Shaping a nanobody against a DUF2019 domain-containing protein

The nanobody covers a mostly helical surface of a DUF2019 domain-containing protein from Bacillales, where hydrophobic side chains lie among polar and charged ones. All structures and binding changes here are predictions of a computational model, not observations.

Target sequence: MKNDELIEEYVSLIIEQGKAFEDANDKLNNKLDSRAEKIFEKISKSNQLKKMIMYLNHENDYVKFAVASKVYSFEPELSKEALKKVADGDSLLKMVVEITLNEINN

Starting nanobody: EVQLVESGGGLVQPGGSLRLSCAASGYITSILGMGWYRQAPGKGREFVAAIITPDNISYADSVKGRFTISRDNSKNTVYLQMNSLRAEDTAVYYCAAVIRTGKIRWYWGQGTQVTVSS

Folding the sequences together gives this model.
């Protein structure tokens, strides 16, 4: 339960960050990004990175994108699949995802 | 600290043309991509066009063949040439950029109004 609380907090912050992105609230977006990165550091230090793989299938596109960015080094094909689903959807993330896929392939 | 500033909006008649510009300023290591989104009254923000490289350009179906996106990397500036404008193109147009400043971040401009009216 405690270990799942960090990942659940991370996911909650990413969902809130997605709303800030949609609202063009750059100040809130940046603040939430910094908080999410701090939680991610705790997830990494507590050896929970592999538990995040299941969130590549999350319904929220911002969660898919954020998790794919964090796990691609050890799950590149699953991460690419998740990113392609975001790019194929009705998403404001299209430019960001296409950039990310370009960076991964280079 | 990074700022995107749009210009070039205005009032035009249907069938007319406008050219939007957006310049990025501040501490920038690299710009990974730039693009345009728009928001019409009472609607959500929608994708218009993006340029990552000269060979990687995307357009919304509603603007293909009428709008052209281009980029001048020496000026950190993206342009949107809008031809054959229609009433349906009336919106606030927002510049967007994905910029590396240590980490990759998304930035929005403040928007420029485009109004297509007789």
């Amino acid at each position: 339960m405690k270990n799942d609380e960090l990942i659940e907090e991370y996911v909650s912050l990413i969902i809130e960050q997605g709303k800030a992105f949609e609202d063009a609230n750059d100040k809130l977006n940046n603040k939430l990004d910094s908080r999410a990165e701090k939680i991610f550091e705790k997830i990494s230090k507590s050896n929970q990175l592999k538990k995040m793989i299941m969130y590549l299938n999350h319904e929220n596109d911002y969660v898919k994108f954020a998790v794919a960015s964090k796990v691609y080094s050890f799950e590149p094909e699953l991460s690419k699949e998740a990113l392609k689903k975001v790019a194929d959807g009705d998403s404001l993330l299209k430019m960001v995802v296409e950039i990310t896929l370009n960076e991964i392939n280079n | 600290e990074v700022q995107l500033v749009e210009s070039g909006g205005g009032l035009v008649q249907p069938g007319g043309s406008l050219r939007l510009s957006c310049a990025a300023s501040g501490y920038i290591t690299s710009i990974l991509g730039m693009g345009w989104y728009r928001q019409a009254p009472g609607k959500g923000r929608e994708f218009v066009a993006a340029i990552i490289t000269p060979d990687n350009i995307s357009y919304a179906d509603s603007v293909k063949g009428r709008f052209t996106i281009s980029r001048d990397n020496s000026k950190n500036t993206v342009y949107l040439q809008m031809n054959s404008l229609r009433a349906e193109d009336t919106a606030v147009y927002y510049c967007a950029a994905v910029i590396r400043t240590g980490k990759i971040r998304w930035y929005w401009g403040q928007g420029t109004q485009v109004t297509v009216s007789s």

Numbering runs sequentially along each chain, not by an antibody scheme. At the start, the binder's three CDR loops and nearby framework rest on target F21, L92, M95, V96 and I99, with salt bridges to target D33 and E103. Each mutant is made from the working design, the best so far, and compared with it. All swaps are in the binder.

1. Q: What happens with G33F and M34S in CDR1, plus R105P in CDR3? A: The result is a predicted loss, so the starting design stays. Binder G33 and M34 graze target M95, and R105 hydrogen-bonds to target N30. The mutant cannot be placed reliably, so crowding by phenylalanine or loop strain from proline is only a guess.

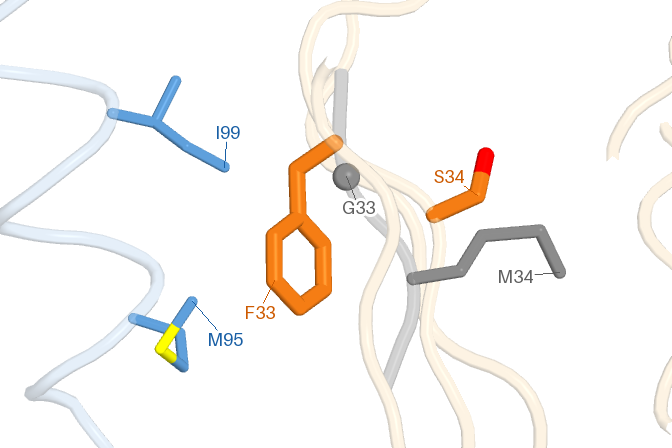
G33F and M34S beside target M95 and I99, with old side chains gray, new ones orange and target residues blue. The close-ups each come from a single predicted structure, whose polar contacts are dashed; some don't hold up in repeat predictions, and the text doesn't count them.

2. Q: Does Y107V in CDR3 make a difference? A: Predicted binding is about level, and the swap is left out. The tyrosine only brushes target D26, and valine finds no lasting contact, which suggests a peripheral position.

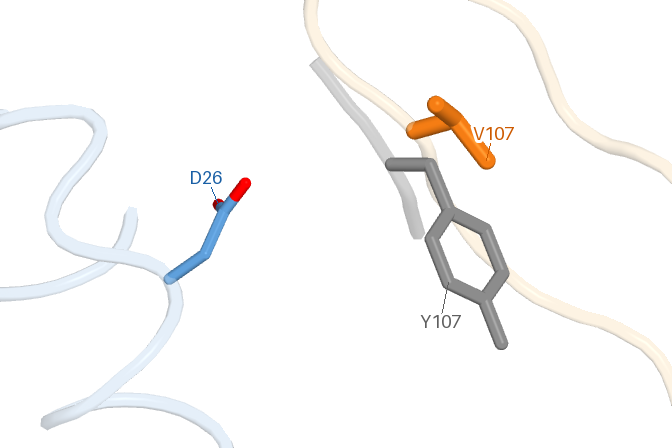
Y107V near target D26.

3. Q: How does L32S in CDR1 fare? A: It brings a predicted gain and enters the working design. The small, polar serine rests against target I99 as leucine did. Elsewhere, binder F47 picks up target K94 while binder V98 leaves target V96, so the benefit may be indirect.

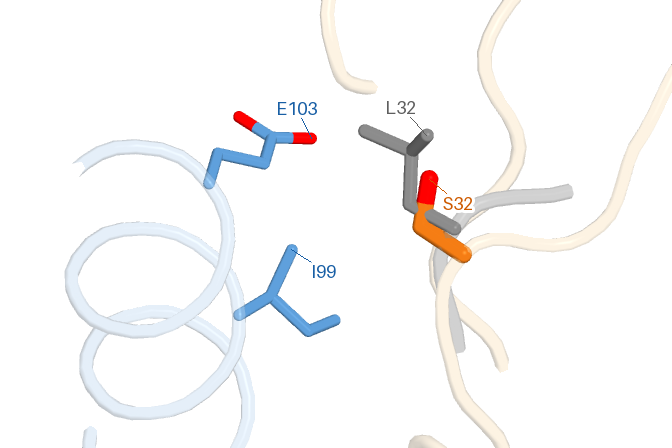
L32S with target I99 and E103.

4. Q: What comes of pairing R105N and W106L in CDR3? A: A large predicted gain follows, and both are kept. Arginine grazes target N30, while the shorter asparagine lightly touches several residues, including target D26, N29 and N30. Leucine retains tryptophan's packing against target F21 and V96 but gives up M95, which binder Y37 and V98 now meet. Less bulk may let these hydrophobic surfaces settle together, though neither swap is tested alone.

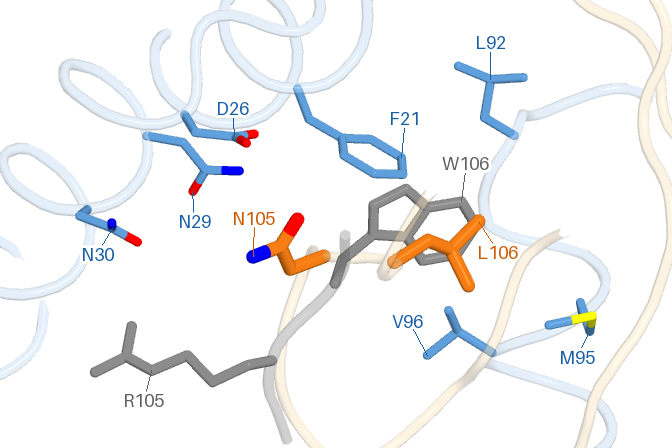
W106L and R105N among target F21, D26, N30, M95 and V96.

5. Q: What if two CDR1 glycines change, through G33R and G35S? A: This mutant shows a large predicted loss and is dropped. Both glycines lie just within reach of target M95, and G33 also skims target I99. Room may be short for the added side chains, but no dependable pose emerges to confirm it.

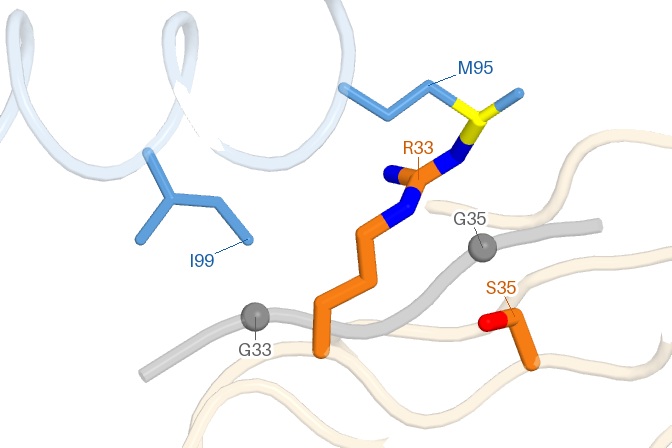
G33R and G35S by target M95 and I99.

6. Q: How about A50Q in CDR2, with A96I and I104Y in CDR3? A: The predicted loss is large, and none is retained. Binder Q50 and I96 pack against target M95, and Q50 adds a hydrogen bond to target E98. However, binder I104 had nestled among target Q17, F21, Y62 and F65, its backbone bonded to N29. Tyrosine lies instead on target I99 and E103 as the pose shifts, perhaps because the ring does not fit that pocket.

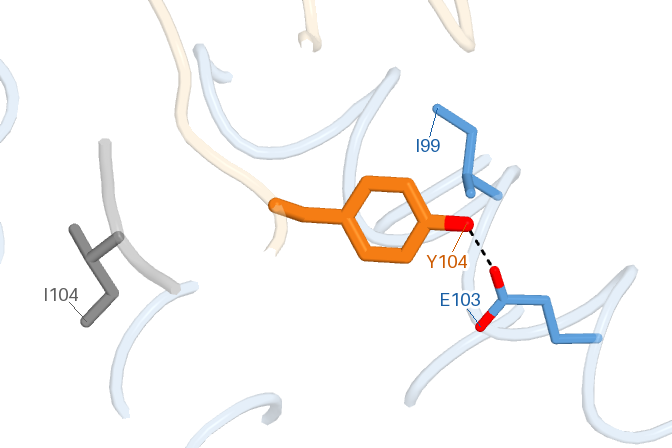
I104Y with target I99 and E103, the old binder laid onto the new pose.

7. Q: And I104Y with M34K in CDR1 and S58D in CDR2? A: Again there is a large predicted loss, and the working design stands. Binder K34 skims target M95 as methionine did. Binder D58 forms a salt bridge with target K94 but puts a negative charge near target E98, serine's former hydrogen-bond partner. Tyrosine once more misses the pocket, making it the common suspect.

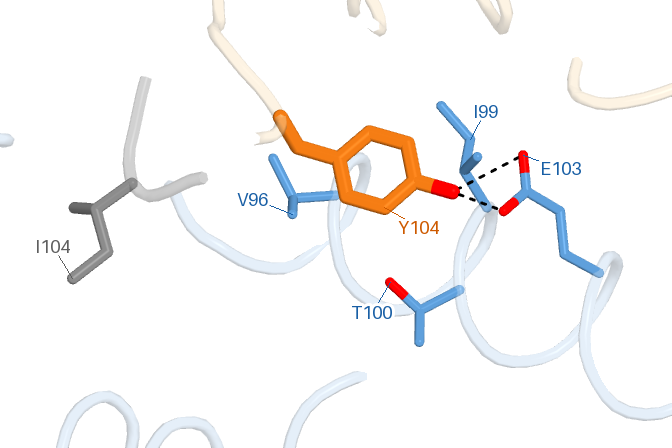
I104Y with target V96, I99, T100 and E103, the old binder overlaid on the new pose.

8. Q: What does V98Y do in CDR3? A: Little changes in predicted binding, so valine stays. Tyrosine keeps the packing against target V96 and I99 and loses that against M95. The position appears to accept a ring without profiting from it.

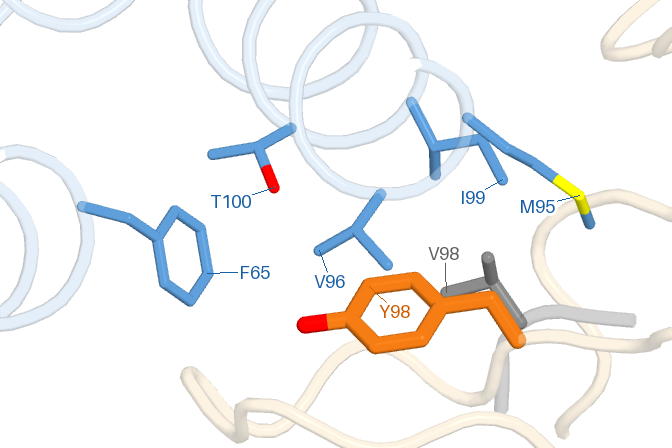
V98Y near target M95, V96 and I99.

9. Q: What follows from T53V in CDR2 and G102N in CDR3? A: The prediction is roughly unchanged, and neither is adopted. The backbone of binder V53 hydrogen-bonds to target N102, which threonine only grazed. In CDR3, glycine's faint contacts with target F65, S69 and T100 narrow to F65 alone.

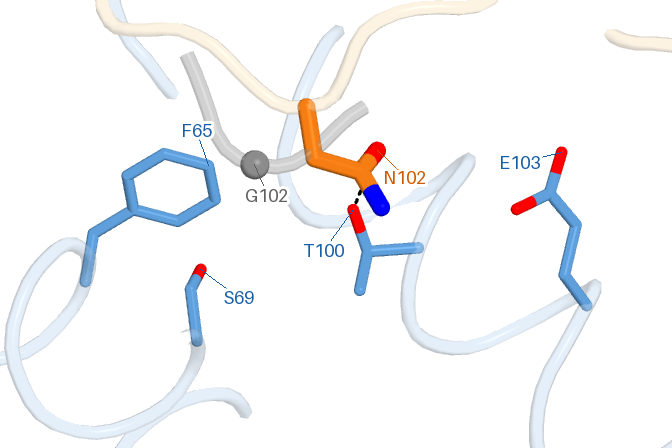
G102N beside target F65, S69 and T100.

10. Q: How do V98A, T101V and I104L act together in CDR3? A: They give a predicted gain, and all carry forward. Alanine gives up valine's close packing, while leucine preserves the pocket contacts. Binder V101 trades threonine's hydrogen bond to target E103 for wider packing across target I99, T100 and E103, and the backbone of binder G102 now bonds to target T100. A better seated loop is plausible, but no single swap can claim the credit.

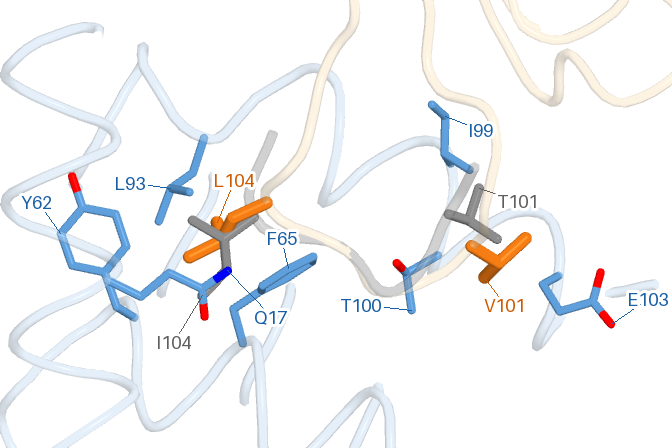
I104L and T101V with target Q17, Y62, F65, I99, T100 and E103.

11. Q: What is the effect of I31D and G33A in CDR1? A: Predicted binding holds about steady, and the pair is set aside. Aspartate just reaches target I99, where isoleucine had no stable contact. Alanine brushes target M95 and I99 as glycine did, so a methyl group seems to fit.

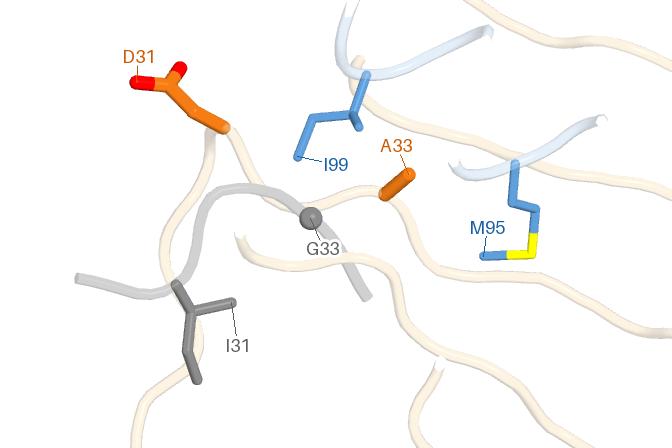
G33A and I31D next to target M95 and I99.

12. Q: What about one swap per CDR: S32R, I57T and L104I? A: With a predicted gain, this mutant becomes the working design. Arginine, like the serine it replaces, only skims target I99, binder position 57 has no steady contact either way, and isoleucine keeps the same pocket partners. Binder S58 gains packing against target K94 and binder L106 against target M95, but other packing is lost, so the contacts offer no clear explanation.

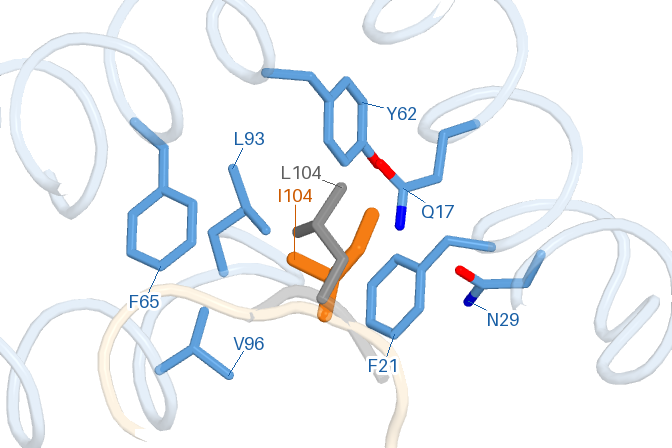
L104I among target Q17, F21, N29, Y62 and F65.

13. Q: What happens when K103G removes a CDR3 side chain? A: The predicted effect is about neutral, and lysine remains. Its salt bridges to target D33 and E37 vanish, but so does its closeness to the positive target K70. Binder R100 takes up a bridge to target E37, which may compensate.

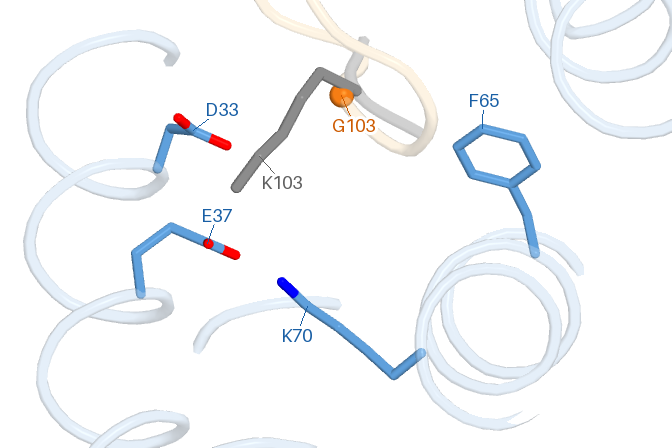
K103G with target D33, E37, F65 and K70.

14. Q: How does the CDR3 pair V101T and G102A perform? A: It produces a predicted loss and is discarded. Threonine keeps valine's packing against target E103 but not T100, while alanine preserves glycine's backbone bond to target T100. Either the added polarity or the extra methyl group could be responsible.

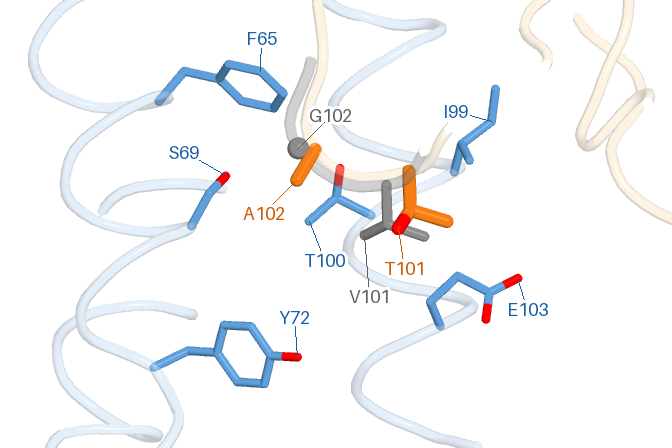
V101T and G102A near target S69, T100 and E103.

15. Q: What results from I52M in CDR2 and V101Y in CDR3? A: A loss is predicted, so both are passed over. Methionine meets the same target residues as isoleucine: E98, I99 and N102. Tyrosine lies against target I99 and E103 but leaves T100, hinting again that valine suits this spot, although the swaps are not separated.

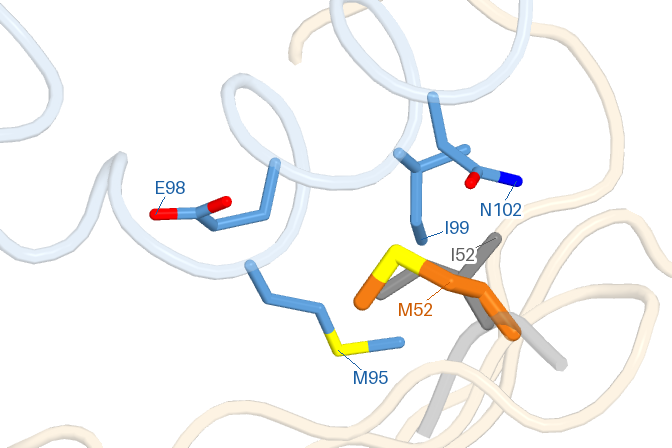
I52M beside target M95, E98, I99 and N102.

16. Q: What do R32D and G33P in CDR1 do alongside N105R in CDR3? A: They cause a large predicted loss and go no further. Aspartate loses arginine's light touch on target I99, against which proline now presses. Binder R105 exchanges asparagine's contacts with target N30 and D33 for a salt bridge to target D26. Binder F47 and I52 also lose packing, which may outweigh the new bridge.

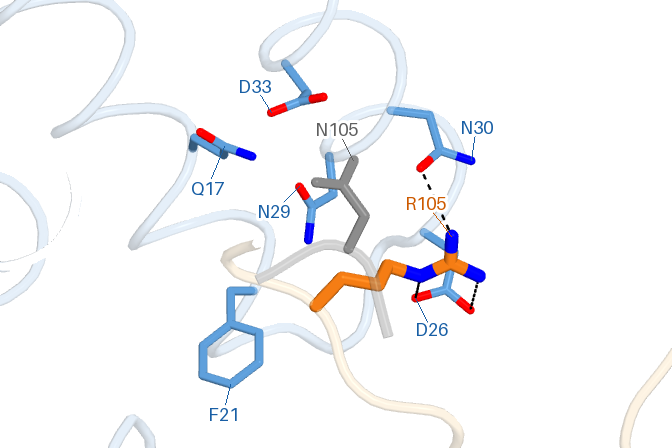
N105R with target D26, N30 and D33.

17. Q: What does G102T do on its own in CDR3? A: The outcome is a predicted loss, and glycine stays. Threonine reaches target S69, but the backbone bond to target T100 disappears, as does binder V101's packing there. The branched side chain probably disturbs how the loop sits.

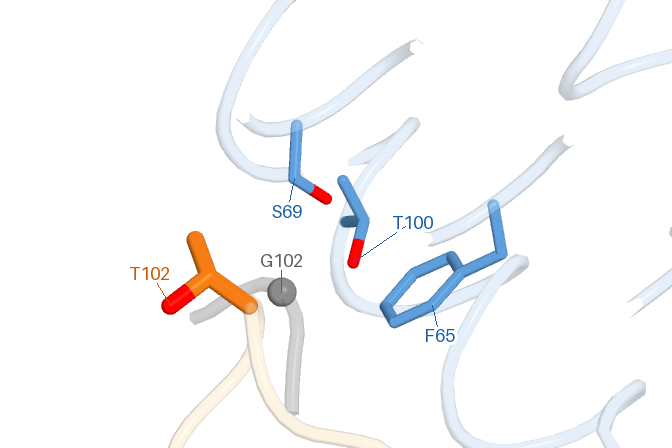
G102T by target F65, S69 and T100.

18. Q: How do G102Y and W106's return through L106W affect CDR3? A: A large predicted loss rules the pair out. Tyrosine keeps the backbone bond and packs against target S69, T100 and I104, while tryptophan adds target V96. Yet the binder's own I104 loses target F65, and binder F47 loses target M95. The added bulk may unseat existing contacts.

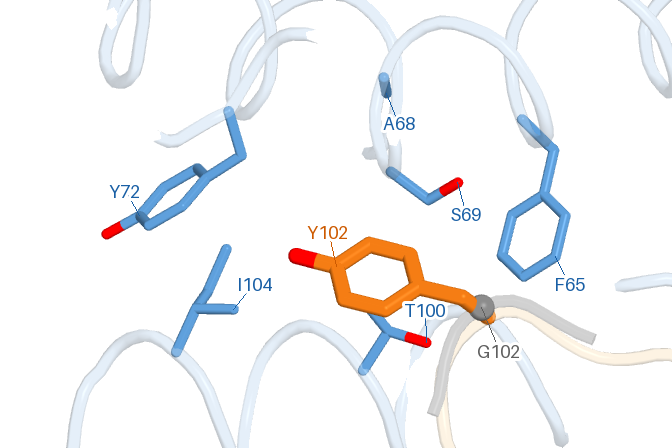
G102Y with target F65, S69, T100 and I104.

19. Q: What does I104L do alone in CDR3? A: Predicted binding is much the same, so isoleucine is retained. Leucine holds the same pocket contacts and adds target L93. This suggests that mutant 12 owes its gain more to S32R, I57T or both than to L104I.

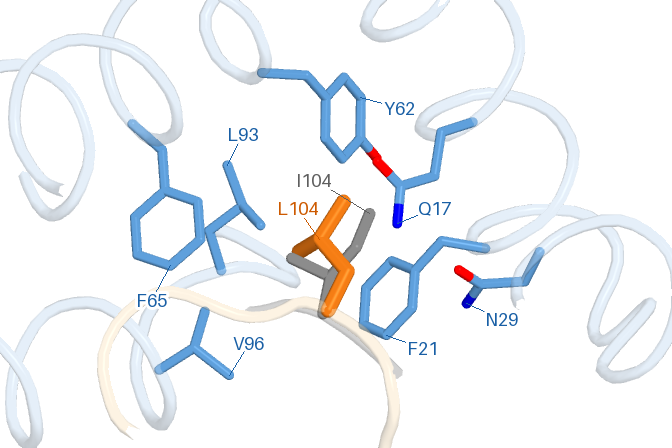
I104L among target Q17, F21, Y62, F65 and L93.

The best design overall is mutant 12, a large predicted gain over the start with a confidently modelled interface. Its net swaps are L32R, I57T, V98A, T101V, R105N and W106L.

Final sequence: EVQLVESGGGLVQPGGSLRLSCAASGYITSIRGMGWYRQAPGKGREFVAAIITPDNTSYADSVKGRFTISRDNSKNTVYLQMNSLRAEDTAVYYCAAAIRVGKINLYWGQGTQVTVSS

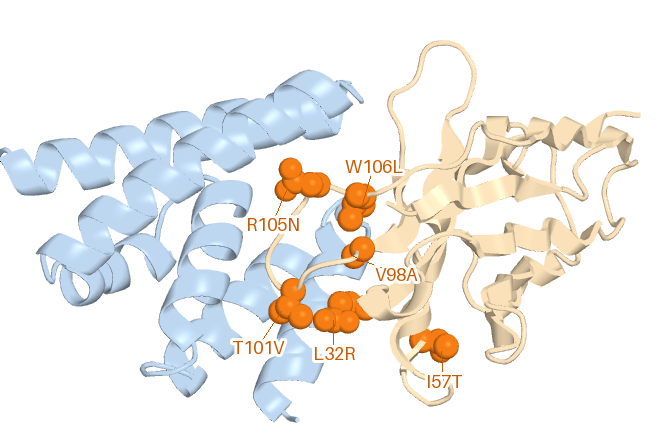
The final complex, with the target pale blue, the binder pale orange and side chains that differ from the start as orange spheres.

What does this target want from a binder? The predictions favor a CDR3 with medium-sized aliphatic side chains: isoleucine or leucine at binder 104 for the pocket of target Q17, F21, Y62 and F65, valine at 101 against target T100 and E103, and leucine at 106 against target F21 and M95. Between them, binder G102 offers its backbone to target T100, and binder N105 hydrogen-bonds to target N30. Binder Y37, F47, A50 and I52 supply aromatic and aliphatic packing along the target stretch from L92 to N102. Binder positions 98, 103 and 107 appear more forgiving.

The predictions disfavor threonine at binder 102. On the weaker evidence of combined swaps, they also disfavor aromatic rings at binder 101, 102, 104 and 106, arginine at 105, and anything larger than alanine at 33. New contacts seem to count for little when they displace packing already in place.